The target is a cystatin domain-containing protein from Tetranychidae.

Target sequence: MPMLCGGWGQTKDADDLTHRIVAQVKPELERKLNREFEQLSAVSYKSQIVNGTNYLIKAKASDDEHVHIRVHLPIRSEEASLVNHKDKVPPSDELEVF

Starting nanobody, numbered sequentially along the chain: QVQLQESGGGLVQAGGSLRLSCKASGILLSLYDTTWYRQAPGKERELVALILRAGNIYTVDSVKGRFTISRDNVQNTVYLEMNNLKPEDTAVYYCNAHSMSLLENYWGQGTQVTVSS

In silico complex, binder last:
Amino acid sequence: MPMLCGGWGQTKDADDLTHRIVAQVKPELERKLNREFEQLSAVSYKSQIVNGTNYLIKAKASDDEHVHIRVHLPIRSEEASLVNHKDKVPPSDELEVF
Amino acid sequence: QVQLQESGGGLVQAGGSLRLSCKASGILLSLYDTTWYRQAPGKERELVALILRAGNIYTVDSVKGRFTISRDNVQNTVYLEMNNLKPEDTAVYYCNAHSMSLLENYWGQGTQVTVSS
């Protein structure tokens, strides 16, 4: 049963929406980190239903590095916003709420 | 009334190239996120590449460096340039235009790409 508003769901494999979100926020993440990612690919995510949806996404940057990003997507909007991030995350680290 | 028409598919030998086109009528693709999907027989449809209305792109690892997605707003067309084609690229390729804010989701009919060894 998916969690209701205020709760975070279980970790799910990346889907089309999370690929889109990562592609959308990638330029802002690169600016904040002063880095360029040749590729940034969603791997898995948790979501939380609020007024819209909060996402916590694990994304692969290289074989040795993931990033975890926190994003908010408002109801019926194309405009996800990057809320927070962790870079240089080992691939084995589990996705935890932050 | 809204129509996405894919073209450019066909039979090509491994190592060859094709350019797929997705021409829209009834909508402006500049207002939609556009995605190329593919589906091989007996397999689930999979995302290949996307271009957001703002121009951001993502291409799956299996085709990175070989496939390029682009959009021409004047021609109202999204392209998939496919180079160094391999037999595993054989599939029906579908164009999809999607808008969360408009609650709209449109699909083309697909174009067959067949890569012979």

All structures and effects described here were computed, and none rests on a binding measurement.

## Variant 1: D33E, S101G, L103S

In the starting nanobody, D33 in CDR1 formed a salt bridge with target R20 and lay near the like-charged target E78. In CDR3, S101 hydrogen-bonded through backbone atoms to target R76 and E78, and L103 rested against R76.

Together, the substitutions were predicted to be deleterious. E33 kept both the salt bridge and its acidic neighbor, G101 only grazed E78, and S103 had no stable contact. A looser hold on the target's R76–E78 loop may have been responsible. The starting sequence remained the working design.

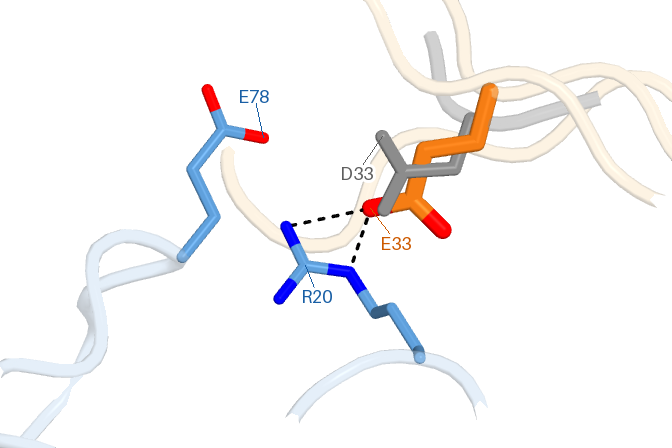
D33E near target R20 and E78, with the old side chain in gray, the new one in orange and target residues in blue. Each close-up shows one of several predicted models, with close polar atoms joined by dashes; the discussion ignores those that don't recur across predictions.

## Variant 2: M100E

M100, in CDR3, made a backbone hydrogen bond to target E78. Replacing it with glutamate was predicted to be neutral and was not carried forward.

E100 preserved the bond and packed against target R76 and E78, while binder D33 gained packing on target R20. An acid beside both a positive and a negative residue may gain about as much as it loses.

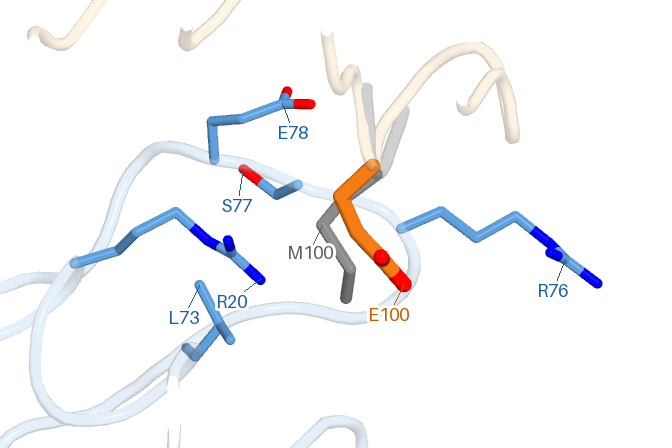
M100E with target R20, L73, R76, S77 and E78.

## Variant 3: D33S, S99D, S101R

These substitutions replaced the binder's salt-bridge partner for target R20 and two CDR3 serines that hydrogen-bonded to target E78.

The prediction was strongly deleterious, and no reliable binding mode emerged. Serine cannot form D33's salt bridge, aspartate at 99 would face another acid, and arginine at 101 could be repelled by target R76. Any of these might have contributed.

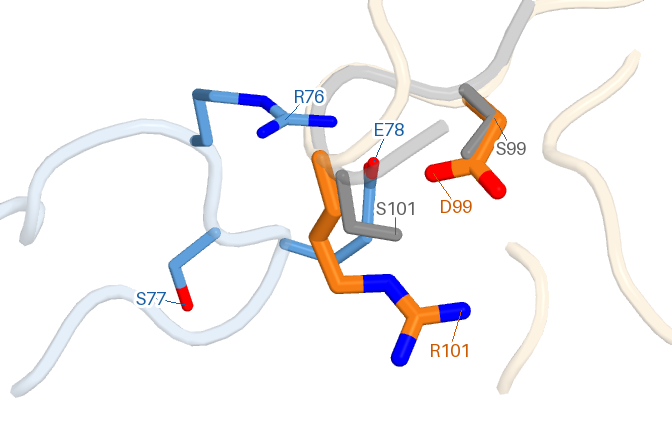
S101R and S99D laid onto the working design's pose, with target R76, S77 and E78.

## Variant 4: Y58I, L103R

Y58, in CDR2, lay against target H19 and S41 and hydrogen-bonded to S41. Binder L103 touched target R76.

This pair was predicted to be deleterious. I58 contacted target V22 and A23 instead, and R103 found no lasting partner. Some contacts appeared elsewhere, but binder L52 lost target R20, and binder R53 and M100 lost contacts with E78. A branched side chain may be a poor substitute for a flat ring at 58, although R103 could share the blame.

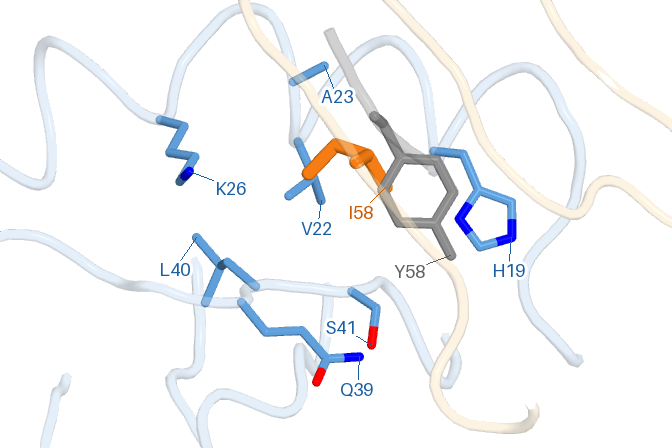
Y58I among target H19, V22, A23, K26, Q39, L40 and S41.

## Variant 5: D33S, M100A, L103G

Three binder side chains were shortened: D33, which paired with target R20, and M100 and L103, which met target E78 and R76, respectively.

The combination was predicted to be deleterious. A100 kept its backbone bond and packed along the target loop, but S33 lost the salt bridge and G103 lost contact. The pose shifted: framework Y37 and L47 moved from target D16 to R20, and binder R45 paired with D16. This suggested that D33 helped hold the binder in register.

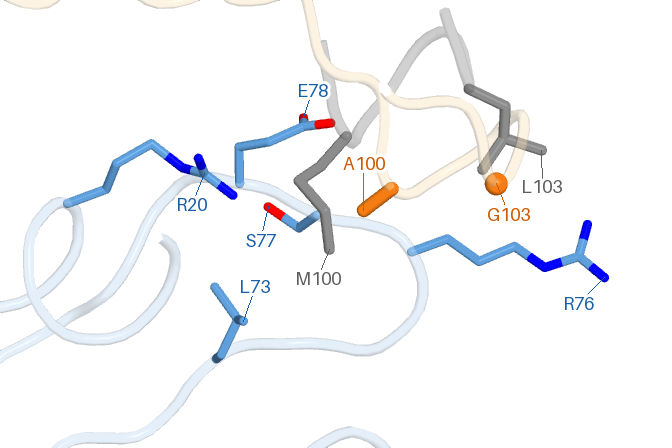
M100A and L103G with target R20, L73, R76, S77 and E78.

## Variant 6: M100V

Valine replaced the methionine whose backbone bonded to target E78. The substitution was predicted to be beneficial, and the variant became the working design.

V100 retained the bond and added packing against target R76 and E78. Glutamate had made similar contacts without a gain, so contact alone was not the explanation. Valine, compact and uncharged, may have steadied CDR3 without bringing another acid near E78.

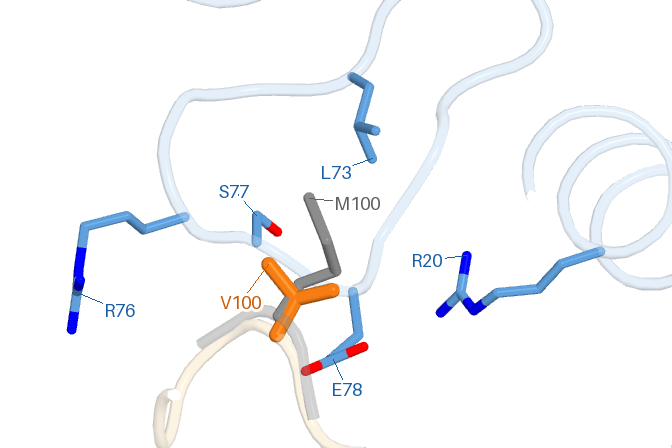
M100V with target R20, L73, R76, S77 and E78.

## Variant 7: L103E

Binder L103, which leaned on target R76, was changed to glutamate. The predicted effect was neutral, leaving the working design unchanged.

Despite its complementary charge, E103 made no steady contact with R76. Hydrogen bonds from binder S99 to target E78 and from binder S101 to R76 also disappeared. These bonds and the leucine's packing apparently contributed little.

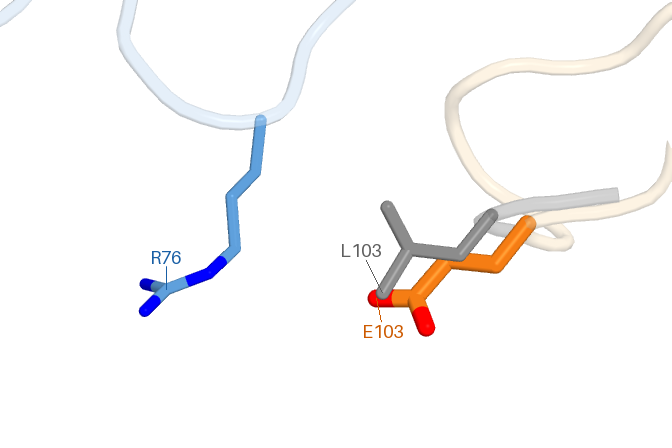
L103E beside target R76.

## Variant 8: R53N

In the working design, R53 in CDR2 packed against target E78 and formed a salt bridge with it. Asparagine here was predicted to be deleterious.

N53 still hydrogen-bonded to E78, but a short, neutral amide probably could not replace the charge pair. The effect spread along CDR2, where L50 lost target H19, and Y58 and T59 lost target Q39.

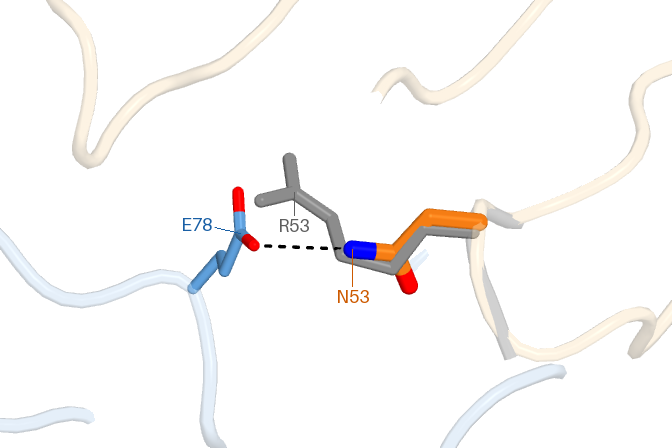
R53N beside target E78.

## Variant 9: N56A

N56, in CDR2, hydrogen-bonded to the backbone of target A23 and Q24 and packed on A23. The change to alanine was predicted to be strongly deleterious.

The complex could no longer be modelled with confidence. Because this was the only substitution, it singled out N56 as important. Its amide probably anchored CDR2 to the target helix through bonds that a methyl group cannot make.

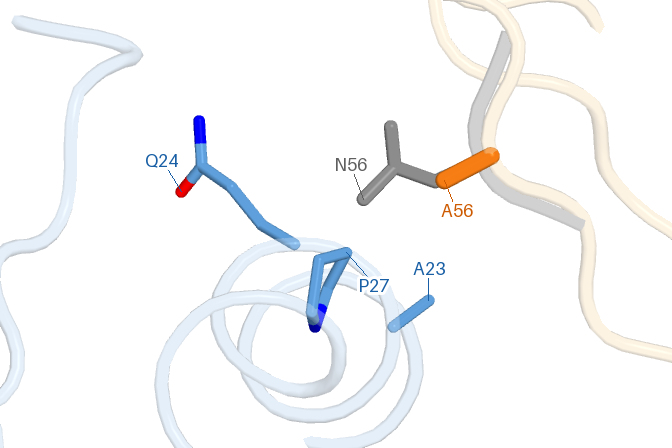
N56A with target A23, Q24 and P27.

## Variant 10: L52G, V100A

L52, in CDR2, covered target R20, A23 and Q24, while binder V100 sat against target R76 and E78.

Trimming both was predicted to be strongly deleterious and left the pose uncertain. Alanine at 100 had been compatible with a defined pose in variant 5, so suspicion fell mainly on L52G, which removed an entire hydrophobic side chain from against the helix.

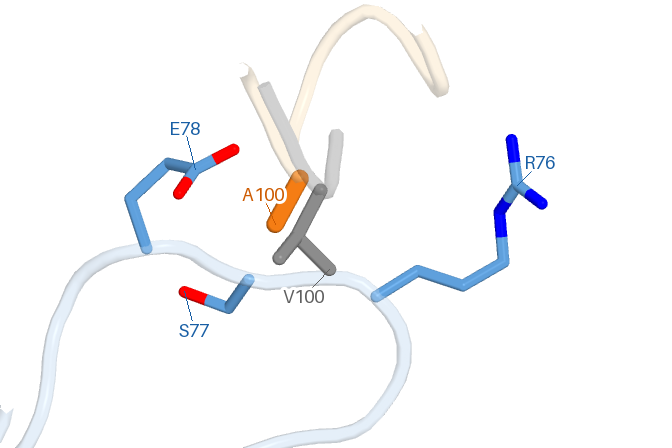
V100A laid onto the working design's pose, with target R76, S77 and E78.

## Variant 11: R53L, Y58G, S99N

Binder R53 and S99 both engaged target E78, and binder Y58 spanned target H19, Q39 and S41.

A strongly deleterious effect was predicted, with no dependable placement of the binder. Losing a salt bridge and an aromatic ring together plausibly weakened both ends of the interface. The part played by S99N could not be separated.

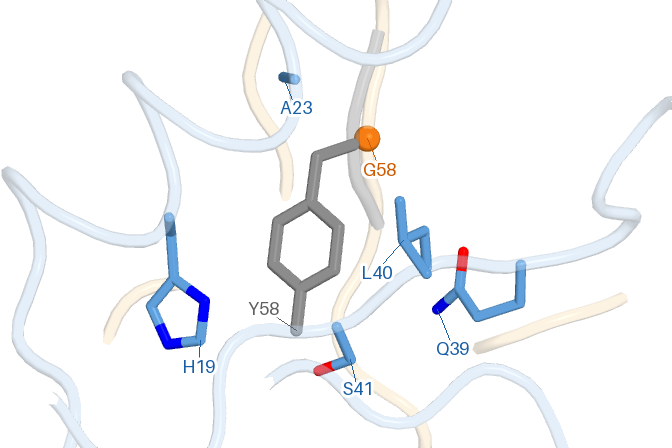
Y58G laid onto the working design's pose, with target H19, A23, Q39, L40 and S41.

## Variant 12: L50H, R53N, N56K

All three substitutions fell in CDR2, where L50 touched target H19, R53 paired with target E78, and N56 bonded to the helix backbone.

The variant was predicted to be strongly deleterious and yielded no trustworthy pose. R53N had already been unfavorable alone, and a long, charged lysine was unlikely to reproduce N56's bonding geometry. Histidine's effect at 50 remained unknown.

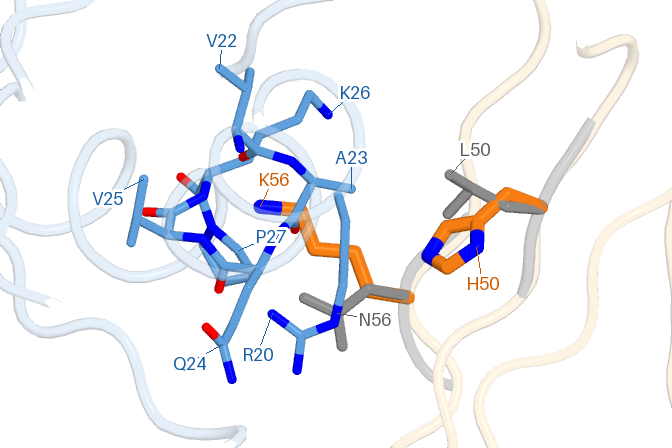
L50H and N56K laid onto the working design's pose, with target R20 and V22 through P27.

## Variant 13: Y58L, T59S, S101A

Binder Y58 lay across target H19, Q39 and S41, T59 made a backbone bond to Q39, and S101 bonded to target R76 and E78.

These changes were predicted to be deleterious. L58 kept H19 but, like isoleucine earlier, turned toward target V22 and A23. S59 and A101 only brushed S41 and E78, respectively. Framework D61 traded its bond to Q39 for a salt bridge with target K60. Disengagement from Q39 and E78 probably outweighed the new contacts.

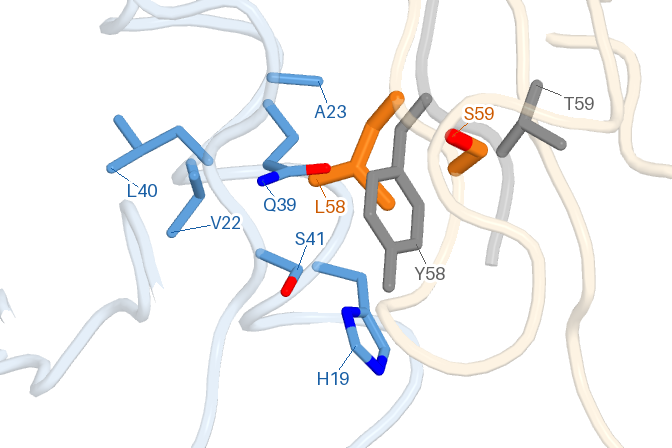
Y58L and T59S with target H19, V22, A23, Q39, L40 and S41.

## Variant 14: H98L, L103E

In CDR3, H98 had no steady contact with the target, whereas L103 packed on target R76. The pair was predicted to be beneficial, and both substitutions entered the working design.

L98 also stayed clear of the target, E103 scarcely reached R76, and binder S101 lost its backbone bond to R76. The contacts therefore did not explain the gain. Since L103E alone had been neutral, H98L or its combination with E103 was implicated, perhaps through the shape of CDR3.

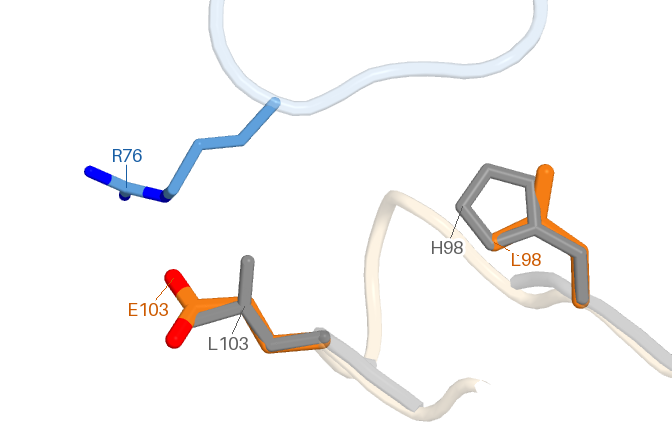
L103E and H98L near target R76.

## Variant 15: R53I, Y58P, S101I

Binder R53 and S101 held target E78 through a salt bridge and hydrogen bonds, and Y58 covered target H19, Q39 and S41.

The outcome was predicted to be strongly deleterious, and the binder's position was unresolved. Isoleucine side chains offer E78 neither charge nor hydrogen bonds. Proline, besides removing the aromatic ring, may have distorted the binder's strand.

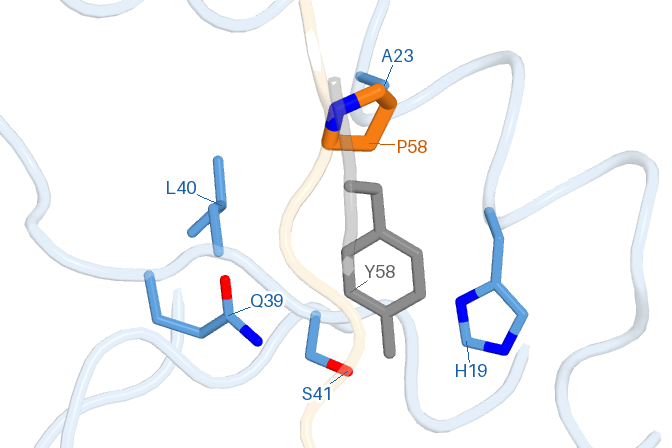
Y58P laid onto the working design's pose, with target H19, A23, Q39, L40 and S41.

## Variant 16: N56S, L98F, E103P

Of these binder residues, only N56 was firmly engaged, at target A23 and Q24. L98 had no stable contact, and E103 only skimmed target R76.

This set was predicted to be strongly deleterious and gave no convincing pose. As with alanine and lysine, replacing N56 coincided with loss of the binding mode. Serine may be too short to make the same bonds, though the CDR3 changes could also have mattered.

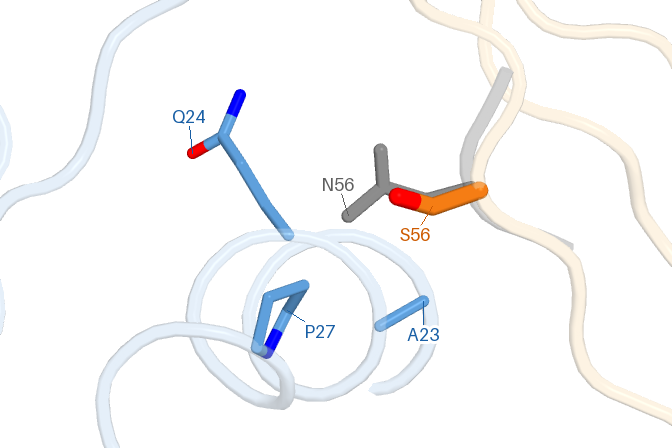
N56S with target A23, Q24 and P27.

## Variant 17: L28I, T35Y, Y58F

Neither L28 nor T35, in CDR1, steadily touched the target. Binder Y58 packed against target H19, Q39 and S41, with a hydrogen bond to S41.

The substitutions were predicted to be beneficial, and all were carried forward. F58 kept the packing without the hydrogen bond, suggesting that the ring mattered more than the hydroxyl. I28 remained out of contact, and Y35 lightly touched target R20. Binder L47 gained target H19, while L52 lost A23. No single substitution could be credited.

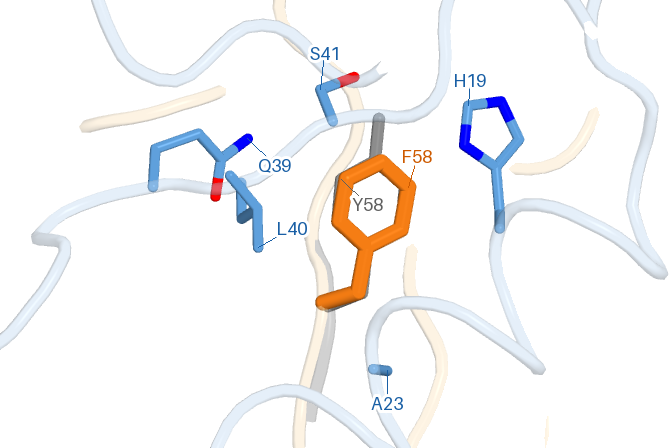
Y58F with target H19, A23, Q39, L40 and S41.

## What the predictions favor

Variant 17 was the best design overall, carrying L28I, T35Y, Y58F, H98L, M100V and L103E. Its modelled interface was confident, and it was predicted to be a large improvement on the start.

Final sequence: QVQLQESGGGLVQAGGSLRLSCKASGIILSLYDTYWYRQAPGKERELVALILRAGNIFTVDSVKGRFTISRDNVQNTVYLEMNNLKPEDTAVYYCNALSVSLEENYWGQGTQVTVSS

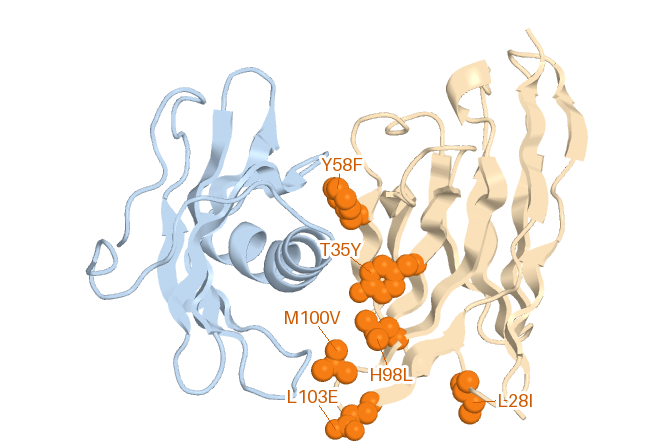
The final complex, with the target in pale blue, the binder in pale orange and side chains that differ from the start as orange spheres.

Along the target helix, the predictions favored asparagine at binder position 56 to bond with the backbone of A23 and Q24, and an acid at 33 to pair with R20. Binder L47, L50 and L52 supplied hydrophobic packing against the helix, and Y37 bonded to target D16. An aromatic ring at 58 suited target H19, Q39 and S41, with binder T59, D61 and K64 also engaging Q39.

At the target's R76–E78 loop, the preferred arrangement was a positive arginine at 53, a compact valine at 100 and a hydrogen-bonding serine at 101. Position 103 did not need to touch the target, and leucine at 98 appeared helpful without doing so.

The clearest changes to avoid were replacing N56 and removing the charge at 53. Evidence from combined substitutions also argued against stripping L52, losing the acid at 33, or giving up the ring at 58 or the serine at 101.